# Editing a minibinder against a Pseudoalteromonas copper chaperone

The target was a copper chaperone from Pseudoalteromonas.

Target sequence: MLRTVALISLLSFSSYSTAHNHQHDGHQHSTHQHASHNSASLQVSNAKIRAFLPAAKSTAGYLTLDNKTKKPITIVKAKIEGLGRVEIHEHIHSNGMMKMQPVKNLVVPANGQVEFKPGGYHLMAFEPKVKLKVGETRNLTLYFSDGEKVENKIKVVSLKDAFSSESHHHH

Starting binder: MVEKIIRKAFGLLISEMPDLKKDIEEAQKNHRVFSRNEKPDGSSSVVLVFDLAGRRMAAFVVADKDGNVNVLELFPAPPGMQ

The two are predicted to dock like this:
């Protein structure tokens, strides 16, 4: 049946004691797959954060995450170097209404993706510890419910840059 | 209050994209309020639809309780907003 994952060889004493599985857990079983840290399995692309507008207390960021693994993954936290707090938010809209609300657990299906974009999911960032200058890059870290994380660069952009980028999509 | 937020949003667009000032001024004359929402903390959001530089665009604007614009997202208007 589900024998599988046998990572097992690693910890002779643990293999036997956990045979009845609490399985899924802990083991670590799966931690080897975590430890592979294969960025090709979880890929962040097009990561951008807007420089703060004058007098603004927050700004927005966007990215695409591809989940090339065979398991769903859940984003639970994000950090961006130099910002005191980063949250995941979504805009939802139907029948002429658009609302913004926080998302604590964002599931990305196996072999699927999530795209953060204006009018959808986005990072909401607060409390800049240093000024974000357009053209800089910062470290972005996404944290997952299974304890894994992915690091990527995020580029600081202006509203003008974002508008020009959208034009390429439509022309 | 919504009218002031809208004026501030178009002013920010001009400030951020001065080469498009005349196009933005025309967009301001022709804008439509697609939706608006006020949250319990006094912040509000407004979705605007307008033509800018030959394209139908949407702007998502979030302002705090004092009317400061915290978020201004500009994107092509999806089919349901056109």
């Amino acid at each position: 049946m589900l024998r599988t994952v046998a990572l097992i060889s690693l910890l002779s004493f643990s293999s036997y004691s956990t045979a009845h599985n609490h399985q899924h857990d802990g083991h670590q079983h799966s931690t080897h797959q975590h430890a592979s840290h294969n960025s090709a399995s979880l890929q962040v692309s097009n990561a951008k954060i807007r420089a703060f507008l004058p007098a603004a207390k927050s700004t927005a960021g966007y990215l695409t995450l591809d989940n090339k693994t065979k398991k769903p993954i859940t984003i639970v936290k994000a950090k961006i170097e130099g910002l005191g707090r980063v949250e995941i938010h979504e805009h939802i809209h139907s029948n002429g209404m658009m609302k913004m609300q926080p998302v604590k657990n964002l599931v990305v299906p196996a072999n699927g993706q999530v795209e953060f974009k204006p009018g959808g999911y986005h990072l909401m960032a607060f409390e800049p510890k240093v000024k974000l200058k357009v053209g800089e890059t910062r470290n972005l870290t996404l944290y997952f419910s299974d304890g894994e994380k992915v690091e990527n660069k995020i580029k600081v952009v202006s509203l003008k840059d974002a508008f020009s980028s959208e034009s390429h999509h439509h022309h | 209050m919504v009218e002031k937020i809208i004026r501030k949003a178009f002013g920010l667009l001009i400030s951020e994209m001065p080469d498009l000032k005349k196009d933005i001024e025309e967009a301001q004359k022709n804008h439509r309020v697609f939706s608006r929402n006020e949250k319990p903390d006094g912040s509000s959001s407004v979705v605007l639809v307008f033509d800018l530089a030959g394209r139908r665009m949407a702007a998502f604007v979030v302002a705090d309780k004092d009317g400061n614009v915290n978020v201004l997202e500009l994107f092509p208007a999806p089919p349901g907003m056109q």

All structures and outcomes here were predicted by computation, and none was tested experimentally.

## The target's helix and the binder's fourth strand

The first mutant combined R55L and L74Q and was strongly disfavored by the calculation. In the starting design, the initial template, R55 on strand 3 hydrogen-bonded to the target's S167, and L74 on strand 4 lay against the target's F163. The mutant could not be placed reliably. Losing either the polar contact or the hydrophobic one might have been responsible.

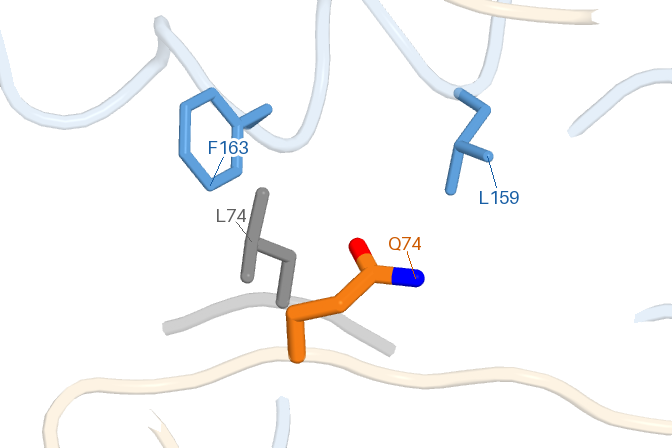
L74Q near the target's L159 and F163, with the old side chain gray, the new one orange and target residues blue. Only one of the repeated predictions is pictured each time, with dashes for its possible hydrogen bonds; a bond that most other predictions lack is treated as absent in the text.

E16M, in the binder's first helix, was predicted to be deleterious. Glutamate had rested against the target's L53 and L159, whereas methionine kept only L159. Hydrophobic neighbors were evidently not reason enough to install a hydrophobic side chain.

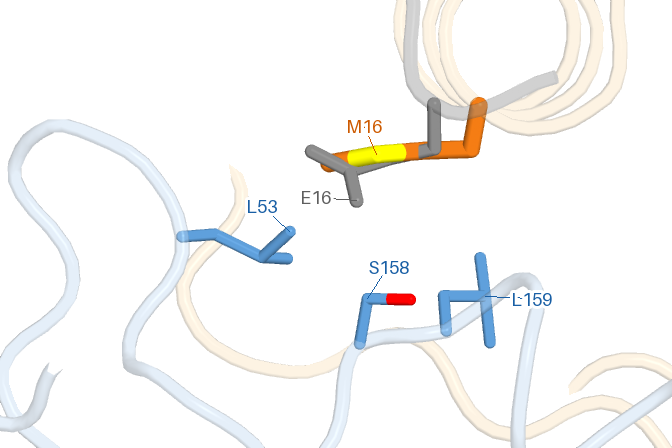
E16M with the target's L53, S158 and L159.

The calculation disfavored R55H. Histidine only grazed the target's S167, probably because it lacked the reach for arginine's hydrogen bond. New contacts elsewhere, including one from the binder's S35 to the backbone of the target's M98, did not compensate.

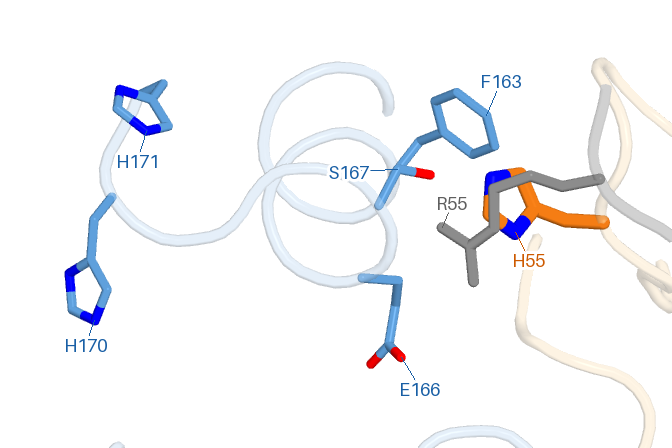
R55H with the target's F163, E166 and S167.

Together, E16K and E73Y were predicted to be highly deleterious, and no dependable binding mode emerged. The first edit reversed a charge beside the target's L53 and L159. The second removed a strand 4 carboxylate that had hydrogen-bonded to the target's Y62 and H91, putting a bulky ring in its place. Their effects could not be separated.

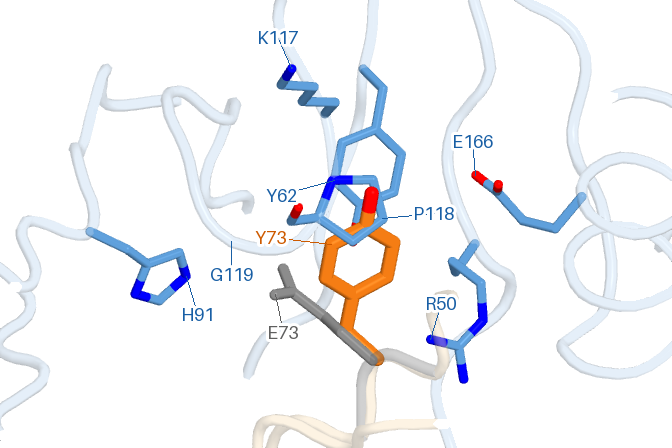
E73Y, laid onto the template's pose, with target residues including Y62, H91 and P118.

A mutant carrying L52F, on strand 2, and L74Y was disfavored by the calculation. Both leucines had touched the target's F163. Y74 still did, but F52 had no stable partner, and the binder's L20 and M57 also lost F163. The larger rings may have disrupted the hydrophobic cluster around it.

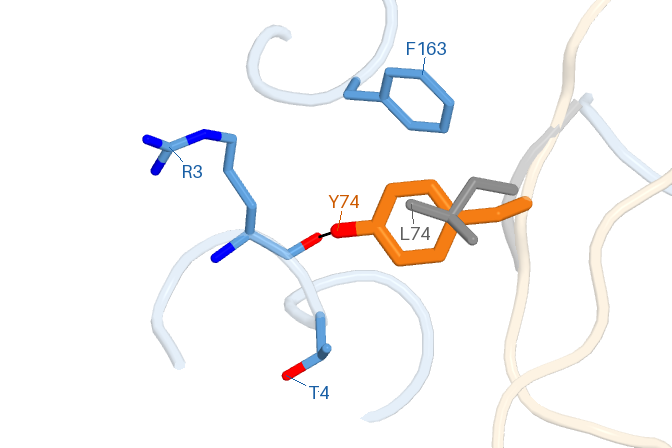
L74Y with the target's R3, T4 and F163, the old binder laid onto the new pose.

## The rim and the polar site at Y62 and H91

F34L with P76K was predicted to be neutral. F34, on strand 1, had lain against the target's G96, and P76, on strand 4, against the target's E166. Both contacts became marginal, suggesting that neither contributed much, although the binder's N70 also gained a backbone hydrogen bond to the target's S58. Lysine formed no salt bridge with E166.

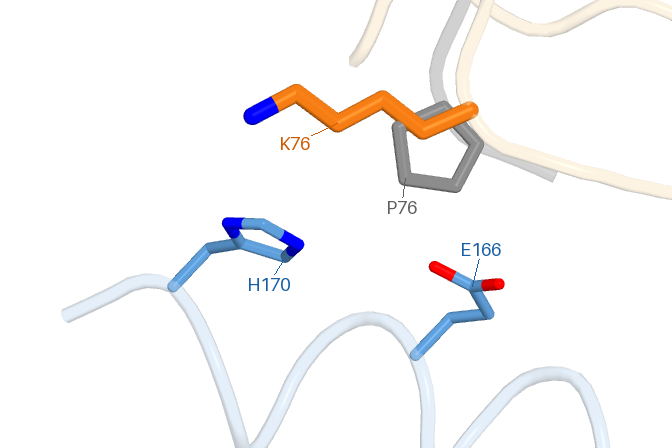
P76K with the target's E166 and H170.

The strand 4 pair N68M and E73I was disfavored. Methionine settled against the target's A55, which asparagine had only brushed. Isoleucine touched the target's A60 and P118 but could not reproduce glutamate's hydrogen bonds to Y62 and H91. That loss was a plausible cause, though E73I was not tested alone.

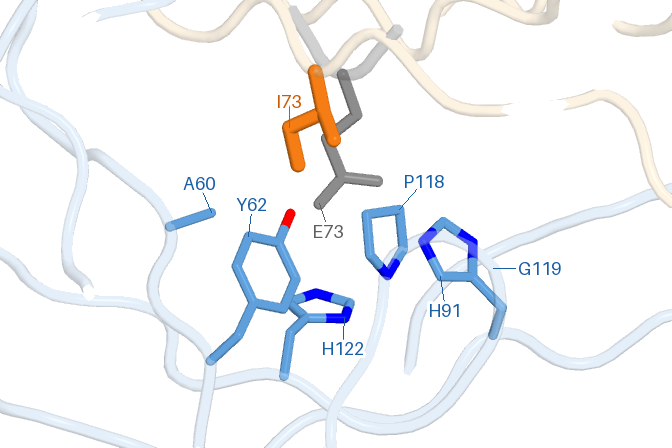
E73I with target residues including A60, Y62, H91 and P118.

L20H and K39R left the prediction essentially unchanged. In its binder loop, histidine leaned on the target's F163 as leucine had, so this position seemed to tolerate a polar ring. On strand 1, arginine came just within reach of the target's M100, where lysine had lacked a lasting contact.

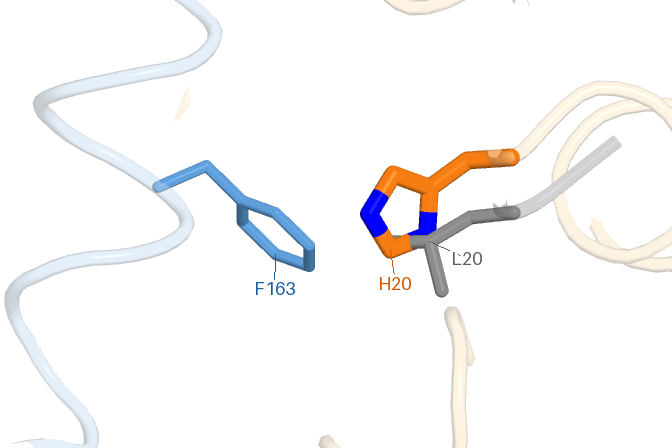
L20H beside the target's F163.

## The target's methionine-rich strands

Pairing F34N with K39F was predicted to be deleterious. Where F34 had rested on the target's G96, asparagine hydrogen-bonded to the backbone of G96 and M98 and touched M97. F39 reached the target's M100. However, the binder shifted, and its E73 lost the target's H91, its E16 lost L53 and its P76 lost E166. The local gains apparently came at the expense of the overall fit.

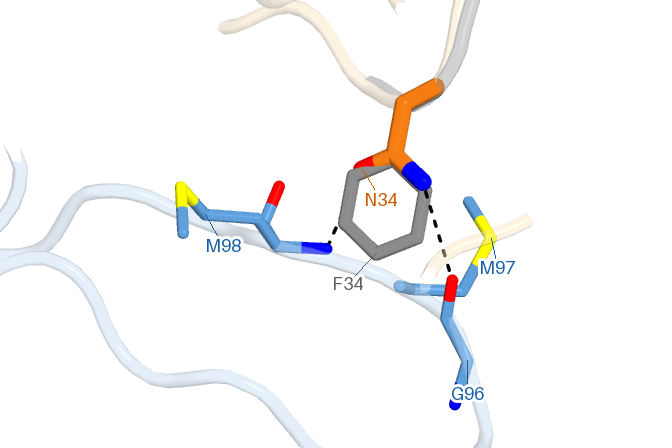
F34N with the target's G96, M97 and M98, the old binder laid onto the new pose.

L72N, on strand 4, was strongly favored by the calculation and became the template. The backbone hydrogen bond to the target's R50 persisted, while the side chain exchanged the target's L159 for M100 and M124. The binder's S35 bonded to the backbone of the target's M98, and its N37 and F60 reached K99, although F34 left G96. Since no new side-chain hydrogen bond appeared at position 72, the benefit may have come from better seating against the target's strands.

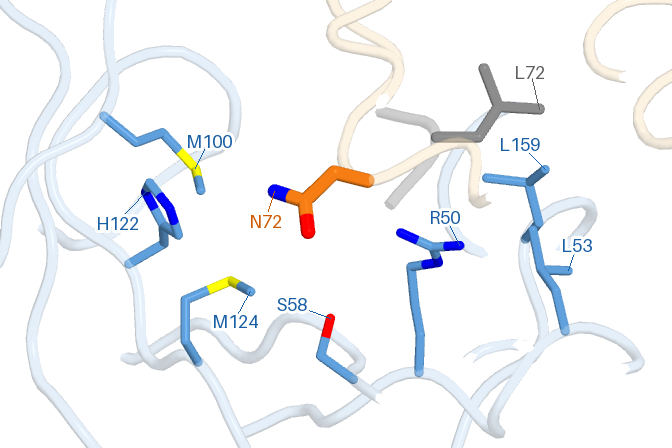
L72N with target residues including R50, M100, M124 and L159.

Adding S35Q and P76E was predicted to be beneficial, and both edits joined L72N in the template. Glutamine kept serine's contact with the target's M97 and its hydrogen bond to the M98 backbone, and the longer side chain also lay against M98. E76 touched the target's E166 as proline had, and these like charges offered no obvious explanation. Elsewhere, the binder's R55 gained packing and a hydrogen bond with the target's F163, and its L12 met P54, while its N37 lost K99. Neither edit could be credited individually.

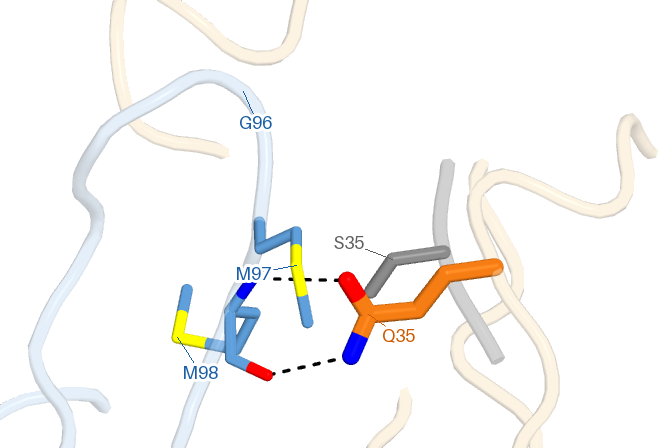
S35Q with the target's G96, M97 and M98.

## The binder's third and fourth strands

The calculation disfavored the combination of F60Y and V71F. On strand 3, tyrosine retained phenylalanine's contacts with the target's H91, M98 and M100. On strand 4, F71 matched valine's contact with the target's L53 and its backbone hydrogen bond to R50. The contacts did not explain the result.

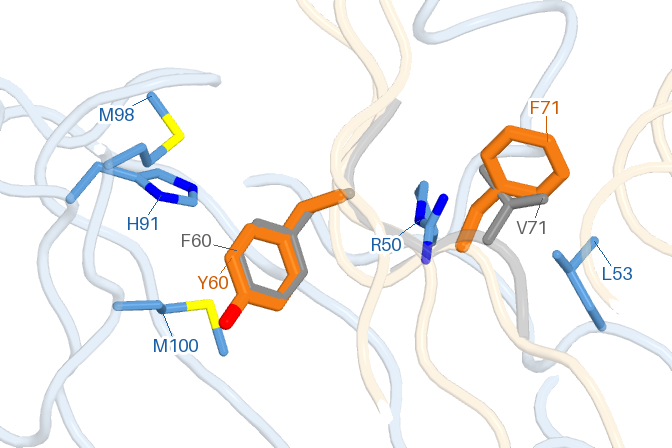
F60Y and V71F with the target's R50, L53, H91, M98 and M100, the old binder laid onto the new pose.

F60Y alone was predicted to be neutral and was not kept. The ring again met the target's H91, M98 and M100, with no new hydrogen bond from its hydroxyl, while the binder's Q35 lost the target's M97. This pointed to V71F as the liability in the preceding mutant, perhaps through its bulk.

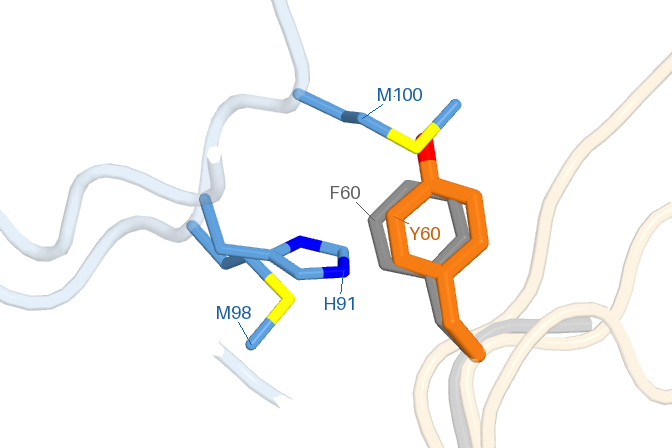
F60Y with the target's H91, M98 and M100.

N70T, also in the binder's sheet, was disfavored. In the template, asparagine touched the target's A56 and hydrogen-bonded to both the backbone and side chain of S58. Threonine kept only A56, suggesting that its shorter, branched side chain could not stand in for the amide.

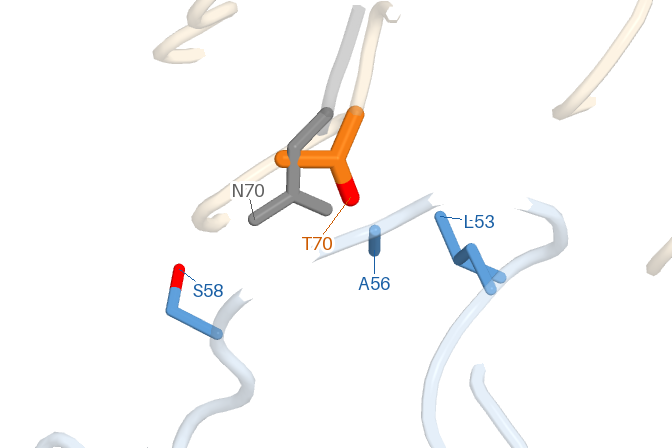
N70T with the target's L53, A56 and S58.

Combining F60Y with the reversion N72L was predicted to be deleterious. Leucine kept the backbone bond to the target's R50 but left M100 and M124 for L53. The binder's Y60 lost the target's M98, its V71 lost L53, and its E73 lost a hydrogen bond to H122. Because F60Y alone had been neutral, the reversion was the likely cause.

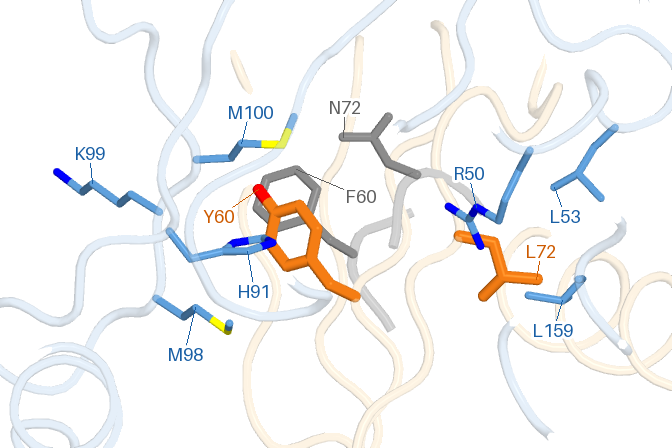
N72L and F60Y with target residues including R50, L53, H91, M98 and M100.

## The whole interface

The best design carried S35Q, L72N and P76E. The calculation favored it greatly over the start and modelled its interface with confidence.

Final binder: MVEKIIRKAFGLLISEMPDLKKDIEEAQKNHRVFQRNEKPDGSSSVVLVFDLAGRRMAAFVVADKDGNVNVNELFEAPPGMQ

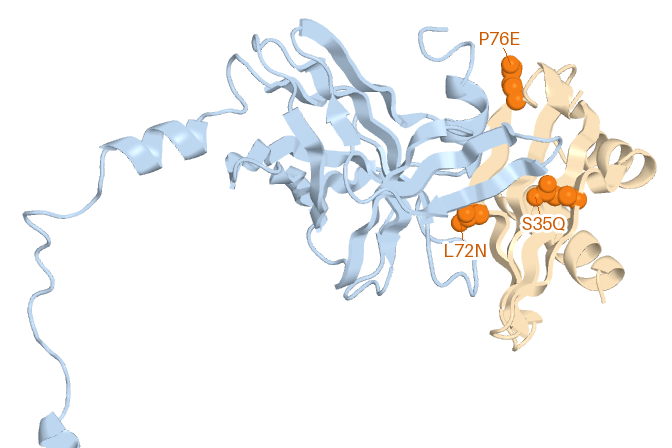
The final complex, with the target pale blue, the binder pale orange and the side chains that differ from the start as orange spheres.

The predictions favored a binder whose fourth strand carried much of the interface: a small hydrophobic V71 and an asparagine at 72 making backbone hydrogen bonds to the target's R50, an amide at 70 for S58, and a carboxylate at 73 for Y62, H91 and H122. The target's methionines suited the binder's N72, an aromatic ring at 60, and Q35, which was favored together with E76. Around the target's F163, the preferred arrangement included the binder's L52, M57 and L74, with a long, basic R55 that also paired with E166. Glutamate was preferred at binder position 16, whereas positions 20, 34, 39 and 76 tolerated some change.

The predictions argued against shortening the binder's R55 or N70, replacing E16 with methionine and restoring L72. Less certainly, since these edits came in pairs, they also discouraged replacing E73 or adding aromatic bulk at 52, 71 or 74.